User: The target is bacterial ribonuclease H: MVRGCFDGASRGNPGEACAGAFLEDQDGKVLWECSQYLGVRTNNEAEYEALLRLLEEARRRGVAELEVCGDSRLVVCQVNRQWKINLPHLRELASRAWELMEGMKVTLRWVPREQNARADALSNRALDERKRG

The starting antibody Fv, numbered sequentially along each chain, is: VH: EVQLQESGPSLVKPSQTLSLTCSVTGDSVADHTWSWIRKFPGNKLEYMGYINDDGRTYYHPSLKSRISITRDTSKNQHYLQLSSVTTEDTATYYCANFGLSYWGEGTLVTVSA VL: DIVLTQSPATLSVTPGDSVSLSCRASQSVDFYLHWYQQKSHESPRLLIKYTDMLVSGIPSRFSGSGSGTDFTLSINSVETEDFGMYFCQQSGGLPFTFGGGTKLEIK

Predicted complex (target, then binder):
Amino acid sequence: MVRGCFDGASRGNPGEACAGAFLEDQDGKVLWECSQYLGVRTNNEAEYEALLRLLEEARRRGVAELEVCGDSRLVVCQVNRQWKINLPHLRELASRAWELMEGMKVTLRWVPREQNARADALSNRALDERKRG
Amino acid sequence: EVQLQESGPSLVKPSQTLSLTCSVTGDSVADHTWSWIRKFPGNKLEYMGYINDDGRTYYHPSLKSRISITRDTSKNQHYLQLSSVTTEDTATYYCANFGLSYWGEGTLVTVSA
Amino acid sequence: DIVLTQSPATLSVTPGDSVSLSCRASQSVDFYLHWYQQKSHESPRLLIKYTDMLVSGIPSRFSGSGSGTDFTLSINSVETEDFGMYFCQQSGGLPFTFGGGTKLEIK
């Protein structure tokens, strides 16, 4: 089973934001990773954008079954439809996630921040690299 | 607005290859996943397969040995080929986006001697 | 394949009636269930996506409900332009499949 984690980071809410995500095989071998600057976003927007990039890559790879972890309670609960989505722009992001998940069996789980360290490092890498340039 | 239109022959002989073109306007074929669906006499709809934005395909298992979905991004078109057709392949063929929210007009293809 | 069974096969009503169309899946499709209308000589039109999300431009008299294996399309106060075929479609698993349809016709 392919596994992945996502994290969105912003330096302010809104602030300069990045998406971090990765995919790995069942043995923990990294198949793909992403560290991408997003411009100015809210925390929730950055988290959604990280999830979307993970799902886009899984779909390109023809992944049939996928486990995804993230530390955003809001994104996990909204995409799983455990919470209503009241803001139109978040509803649009969730709809994009659902379309990408069609035809895949995706299990999306919340994890504590301490258990999402790799995705967190990827999201902060792009921000750190911009500052050095 | 995205528009799709099917084109190709309306009559195909048994054992030949059915070939259809979907022309897309209002969006880029290269950026999305595109689907083919057919509707048999009697209102039975069948999802045939798709082609991803990177050219990878999915085919319905019952069609896998006979179907090919391809694209030409410079012409903004994608294509359906179905080989070794029989009269049971007589149907109206539709192209659509992946989410099945935009459909072509459909083209009836009759397989007959 | 996930089989979608629609009932009834035909529903005869008078304009102004409120109706419900059923779609039952052979296994859970979670919320990945969509509803289409198809009138004679037309392409399918998406009405409801993801169980209950009304598509832009579709009249609010249409609504969807359900989860897992049991889904309903409701039309509150049927209008004359609503007569035609209605199909459910699942995208929870490949191959994507359609129901056999319900014909909504004038009584």

Every structure and change in binding here comes from a model's prediction of the complex, with nothing measured.

With H: and L: marking the antibody chains and target residues unprefixed, the first candidate is H:D54L in CDR-H2, where the aspartate only grazes R60. What happens?

Expert: Predicted binding is sharply reduced, and the antibody cannot be placed with confidence. So slight a contact does not explain the loss, though a bulky hydrophobic side chain may sit poorly in this loop. The starting design remains the incumbent.

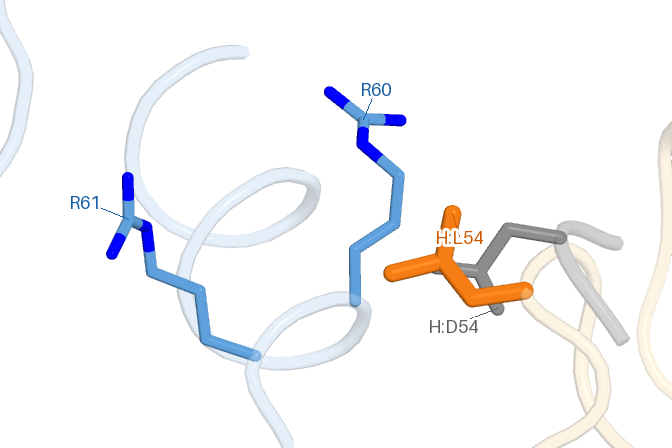
H:D54L near R60 and R61, with the old side chain gray, the new one orange and target residues blue. Dashes in these pictures mark polar contacts in a single prediction; the description keeps to bonds found in a majority of the models.

User: In CDR-L1, L:F31 rests against R81 and W98. What does L:F31L do?

Expert: It is expected to reduce affinity, and no reliable binding geometry emerges. A flat ring probably fits against arginine and tryptophan better than a branched leucine does.

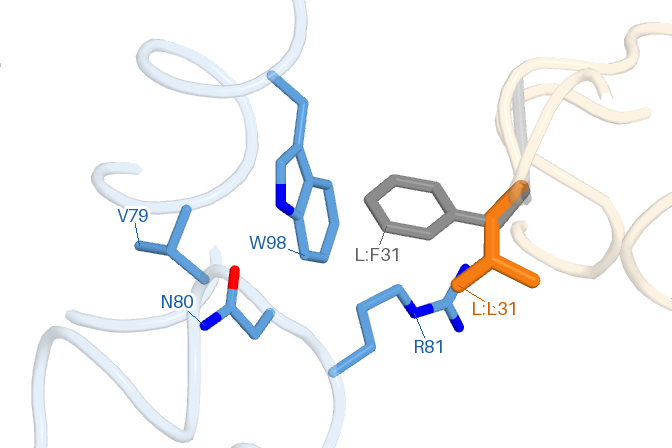
L:F31L overlaid on the incumbent's pose, beside V79, N80, R81 and W98.

User: How about H:F98L with L:Y50N? H:F98 in CDR-H3 contacts R59, E99 and E102. L:Y50 in CDR-L2 lies against W98 and E102, and hydrogen bonds with R81, E102 and the E99 backbone.

Expert: The pair is predicted to destabilize the complex severely, leaving its arrangement uncertain. Removing two rings probably costs considerable packing, but neither mutation can be blamed individually.

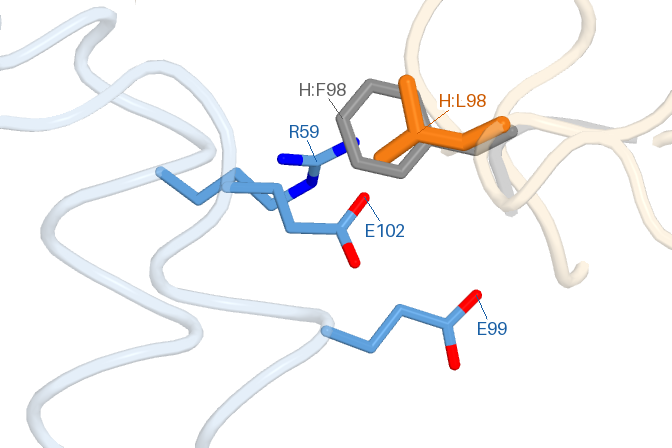
H:F98L overlaid on the incumbent's pose, with R59, E99 and E102.

User: L:Y32 in CDR-L1 also touches W98 and E102. How does L:Y32N fare?

Expert: It is predicted to weaken binding greatly, with no trustworthy pose to inspect. Asparagine is likely too small to cover the surface that the ring does.

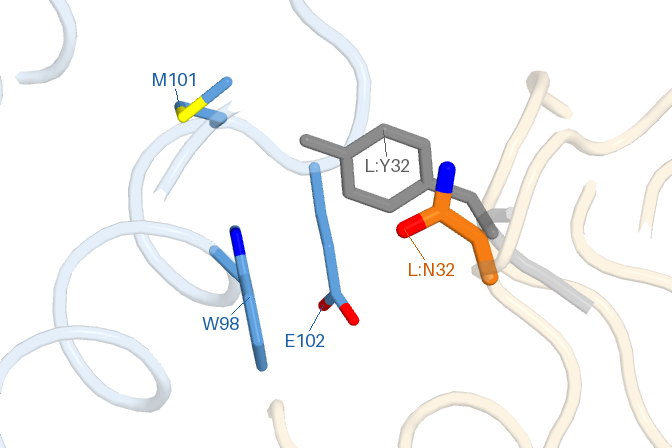
L:Y32N beside W98, M101 and E102.

User: What if H:F98M is combined with L:F31N, replacing one ring against R59, E99 and E102 and another against R81 and W98?

Expert: Together they are expected to reduce affinity substantially, and the new contacts are uncertain. Flexible methionine and small, polar asparagine may be poor substitutes for rigid rings, though their effects cannot be separated.

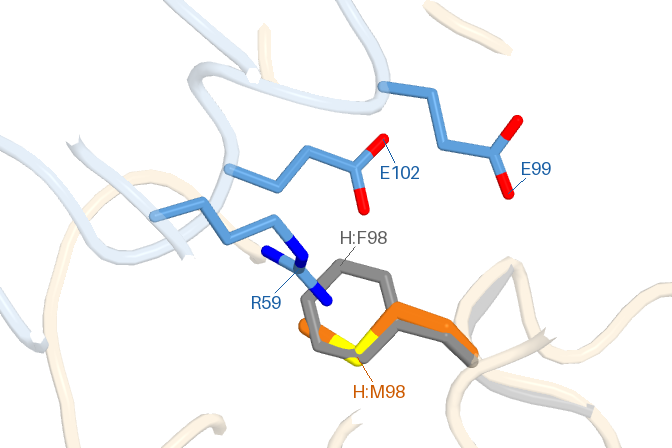
H:F98M overlaid on the incumbent's pose, near R59, E99 and E102.

User: In CDR-L3, L:F96 sits against E102 and G103. What about L:F96L?

Expert: Predicted binding is greatly reduced, without a dependable pose. Glycine leaves the target backbone accessible, and a broad ring may cover it better than leucine.

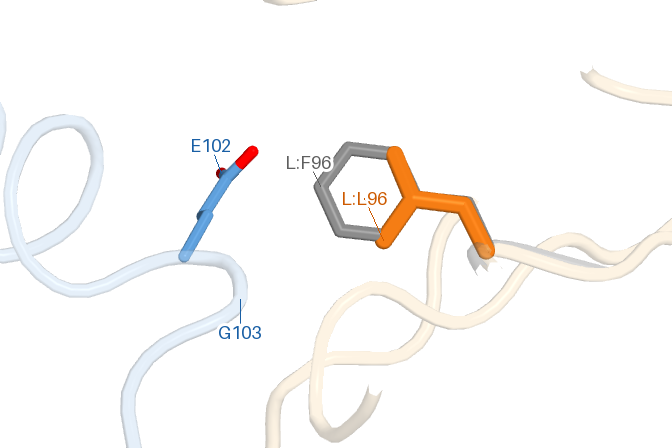
L:F96L overlaid on the incumbent's pose, with E102 and G103.

User: L:H34 in CDR-L1 only brushes E102. What follows from L:H34L?

Expert: The mutation is predicted to destabilize the complex markedly, and the antibody's placement is unclear. One possibility is that leucine leaves the E102 carboxylate without a polar neighbor.

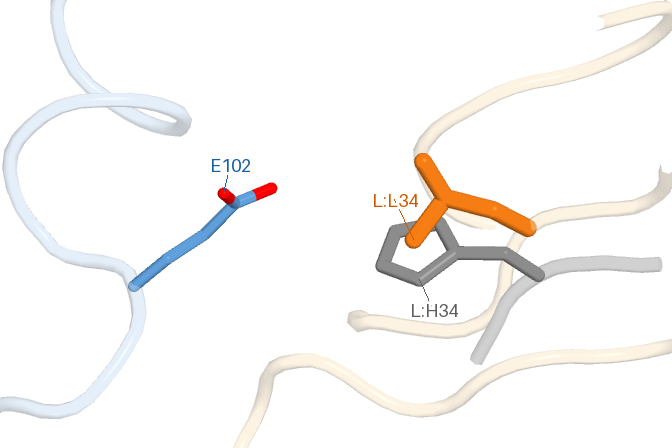
L:H34L next to E102.

User: And L:T51D, at a CDR-L2 position with no consistent target contact?

Expert: It is expected to reduce affinity steeply, and no convincing pose results. Contacts do not explain this, but the added charge might disturb the loop. The incumbent is still the starting design.

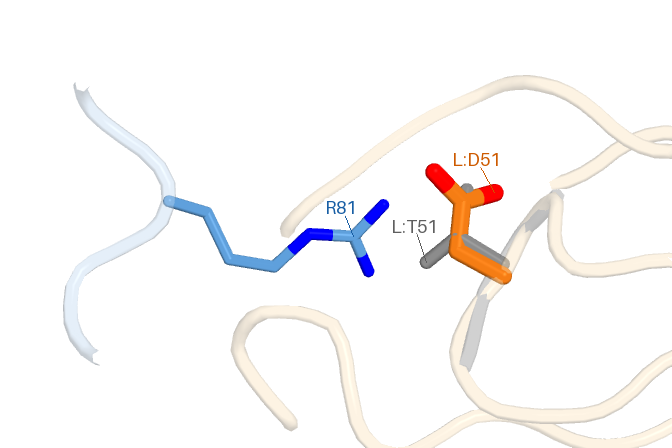
L:T51D shown with R81.

User: H:R56 in CDR-H2 hydrogen bonds to the R60 backbone. What does H:R56F do?

Expert: Predicted binding is improved, making this candidate the incumbent. The ring gives up that bond and settles against G62. Elsewhere, H:D54 now packs against R60, while L:M53 loses contact with R91. The benefit may come from a closer fit of CDR-H2 in this particular design.

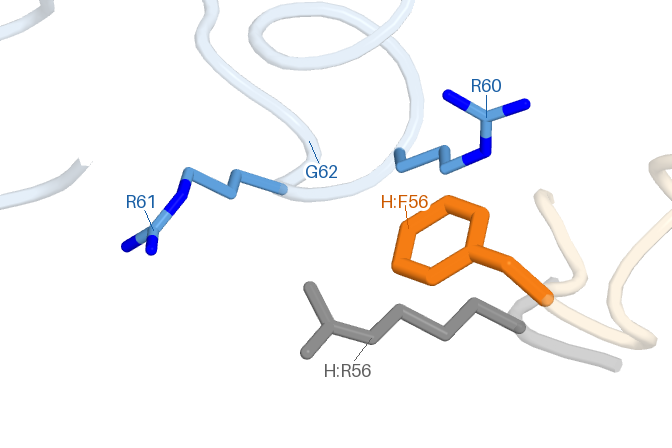
H:R56F beside R60, R61 and G62.

User: L:S91 in CDR-L3 touches and hydrogen bonds to E102, and shares a backbone hydrogen bond with G103. How does L:S91A compare?

Expert: It is predicted to strengthen binding and is carried forward. Alanine keeps the E102 packing and the G103 bond. The serine's hydrogen bond to E102 disappears, but L:H34 forms one instead, so removing the hydroxyl may let the glutamate reach a better partner.

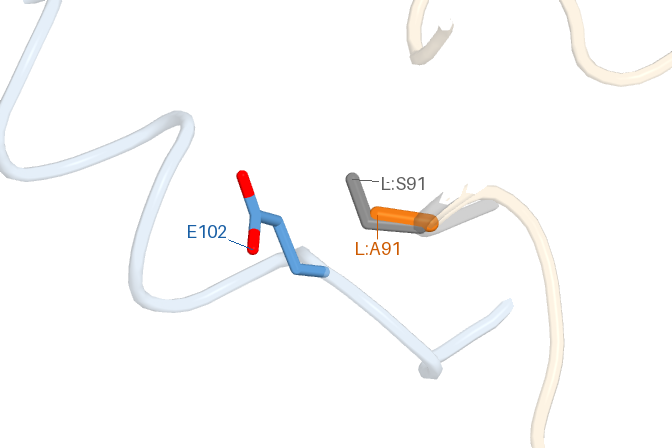
L:S91A next to E102.

User: What about L:D30Q with L:G92F? L:D30 in CDR-L1 has no persistent contact, and L:G92 in CDR-L3 just skims G103.

Expert: This pair is expected to enhance affinity greatly, and both mutations join the incumbent. L:Q30 hydrogen bonds to the V106 backbone. L:F92 lies against K105 and makes backbone-to-backbone hydrogen bonds with G103, M104 and K105. Securing this stretch of the target probably explains the gain, although each mutation's share is unknown.

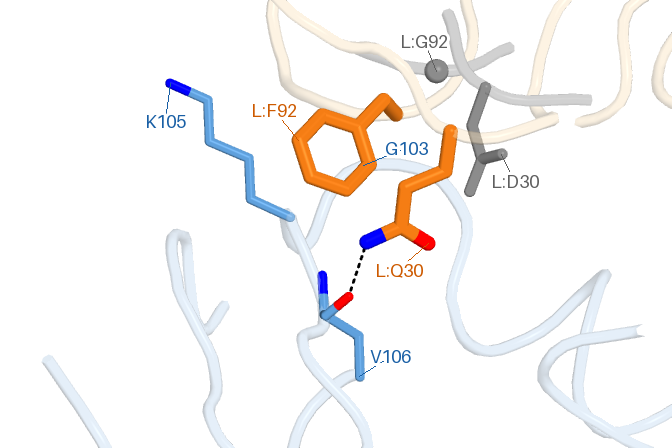
L:G92F and L:D30Q with G103, K105 and V106.

User: L:M53 in CDR-L2 leans on W98. What happens with L:M53I?

Expert: Predicted binding is essentially unchanged, so the incumbent keeps methionine. Isoleucine also reaches W98, suggesting that either hydrophobic side chain serves.

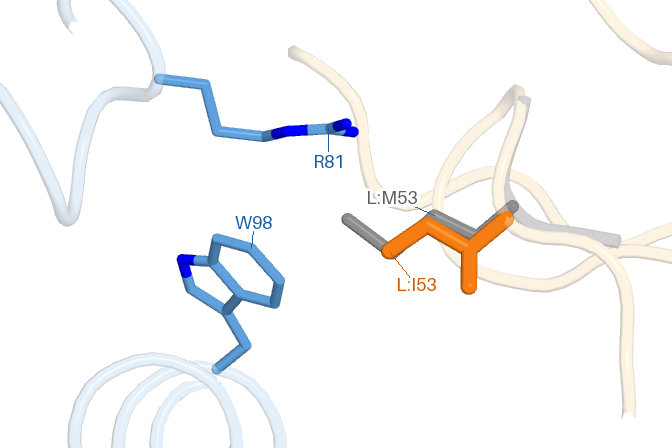
L:M53I near R81 and W98.

User: L:L94 in CDR-L3 covers G103. What is the effect of L:L94D?

Expert: It is predicted to weaken binding severely. Aspartate makes no lasting contact, L:Q30 loses its bond to V106, and L:F92 loses those to G103 and M104. New contacts of H:Y50 with R59, H:F98 with E99 and L:M53 with R91 do not compensate. Leucine's nonpolar packing likely helps align the neighboring backbone bonds.

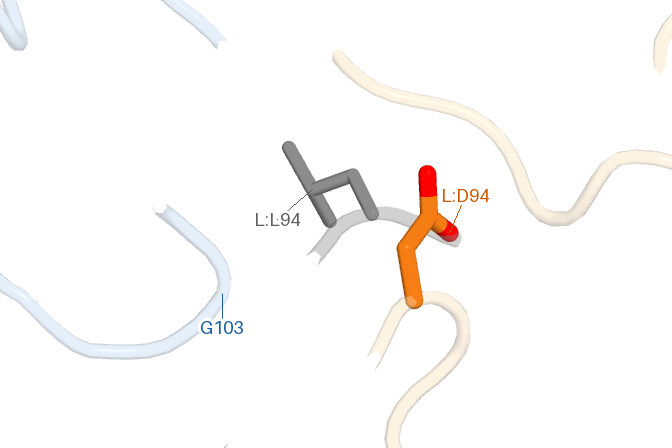
L:L94D beside G103.

User: Suppose H:D54A is paired with L:Y32F. In the incumbent, H:D54 packs against R60 and forms a salt bridge with it, while L:Y32 contacts W98, M101 and E102.

Expert: Predicted binding is about the same, and the incumbent stays. H:A54 hardly reaches R60, while L:F32 keeps all three contacts. Unless the effects cancel, both the salt bridge and the hydroxyl seem dispensable. Taken with L:Y32N, this points to the ring as the useful part of L:Y32.

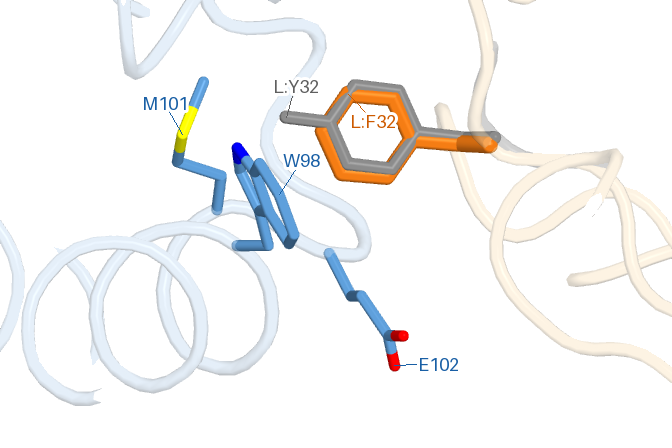
L:Y32F with W98, M101 and E102.

User: L:Y50 currently packs against W98 and E102, hydrogen bonds to E102, and bonds to R81 through its own backbone. What about L:Y50V?

Expert: Valine is predicted to destabilize the complex and is not kept. Of those contacts, only the R81 bond survives, and L:Y32 also loses touch with E102. A new salt bridge between L:K49 and E99 apparently cannot replace tyrosine's reach and hydrogen bonding.

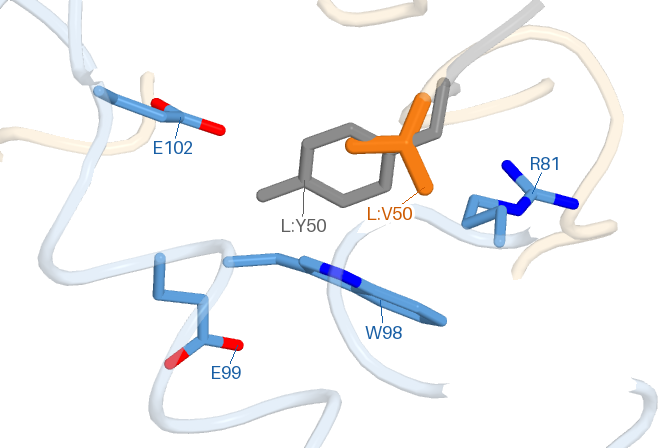
L:Y50V among R81, W98, E99 and E102.

User: H:F56 rests on G62. What does reverting it with H:F56R do?

Expert: Predicted binding is roughly unchanged, so phenylalanine stays. Arginine regains its bond to the R60 backbone, while H:D54 loses its packing and salt bridge there. The ring's earlier advantage may matter less now that the light chain makes more contacts.

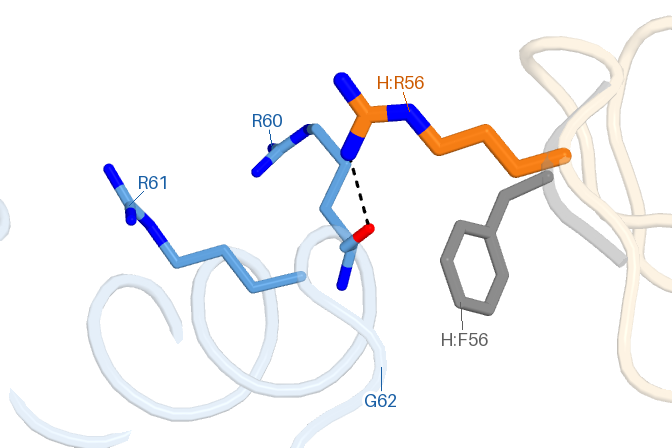
H:F56R near R60, R61 and G62.

User: Which design is best overall, and what does this target want from a binder?

Expert: The incumbent carries H:R56F, L:D30Q, L:S91A and L:G92F, and its predicted binding is greatly improved over the start: VH: EVQLQESGPSLVKPSQTLSLTCSVTGDSVADHTWSWIRKFPGNKLEYMGYINDDGFTYYHPSLKSRISITRDTSKNQHYLQLSSVTTEDTATYYCANFGLSYWGEGTLVTVSA VL: DIVLTQSPATLSVTPGDSVSLSCRASQSVQFYLHWYQQKSHESPRLLIKYTDMLVSGIPSRFSGSGSGTDFTLSINSVETEDFGMYFCQQAFGLPFTFGGGTKLEIK

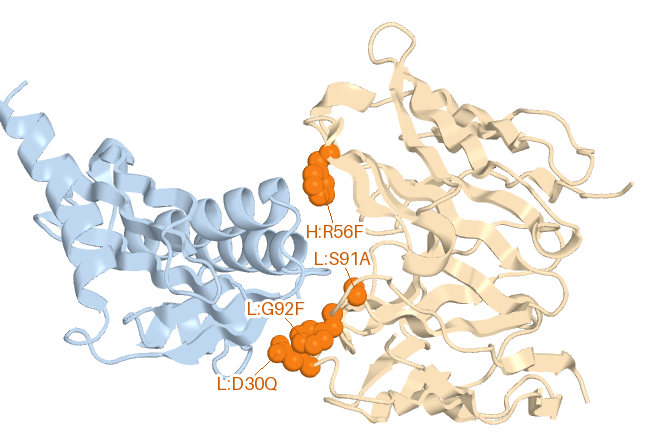
The final complex, with the target pale blue, the binder pale orange and side chains that differ from the start as orange spheres.

The predictions favor aromatic rings at L:F31, L:Y32 and L:Y50 around W98, and at L:F96 against E102 and G103. H:F98 may belong with them, but it changes only alongside other mutations. Around E102, they favor hydrogen bonds from L:H34 and L:Y50, with a small alanine at L:A91. Along G103 to V106, they favor bonds to the target backbone from the pair L:Q30 and L:F92, supported by nonpolar L:L94.

There appears to be more freedom at L:M53, which accepts isoleucine, and at H:F56, where arginine does about as well in the final design. The predictions argue against shrinking the core rings, placing aspartate at L:T51 or L:L94, or putting leucine at H:D54 or L:H34, even where the original residue makes little contact.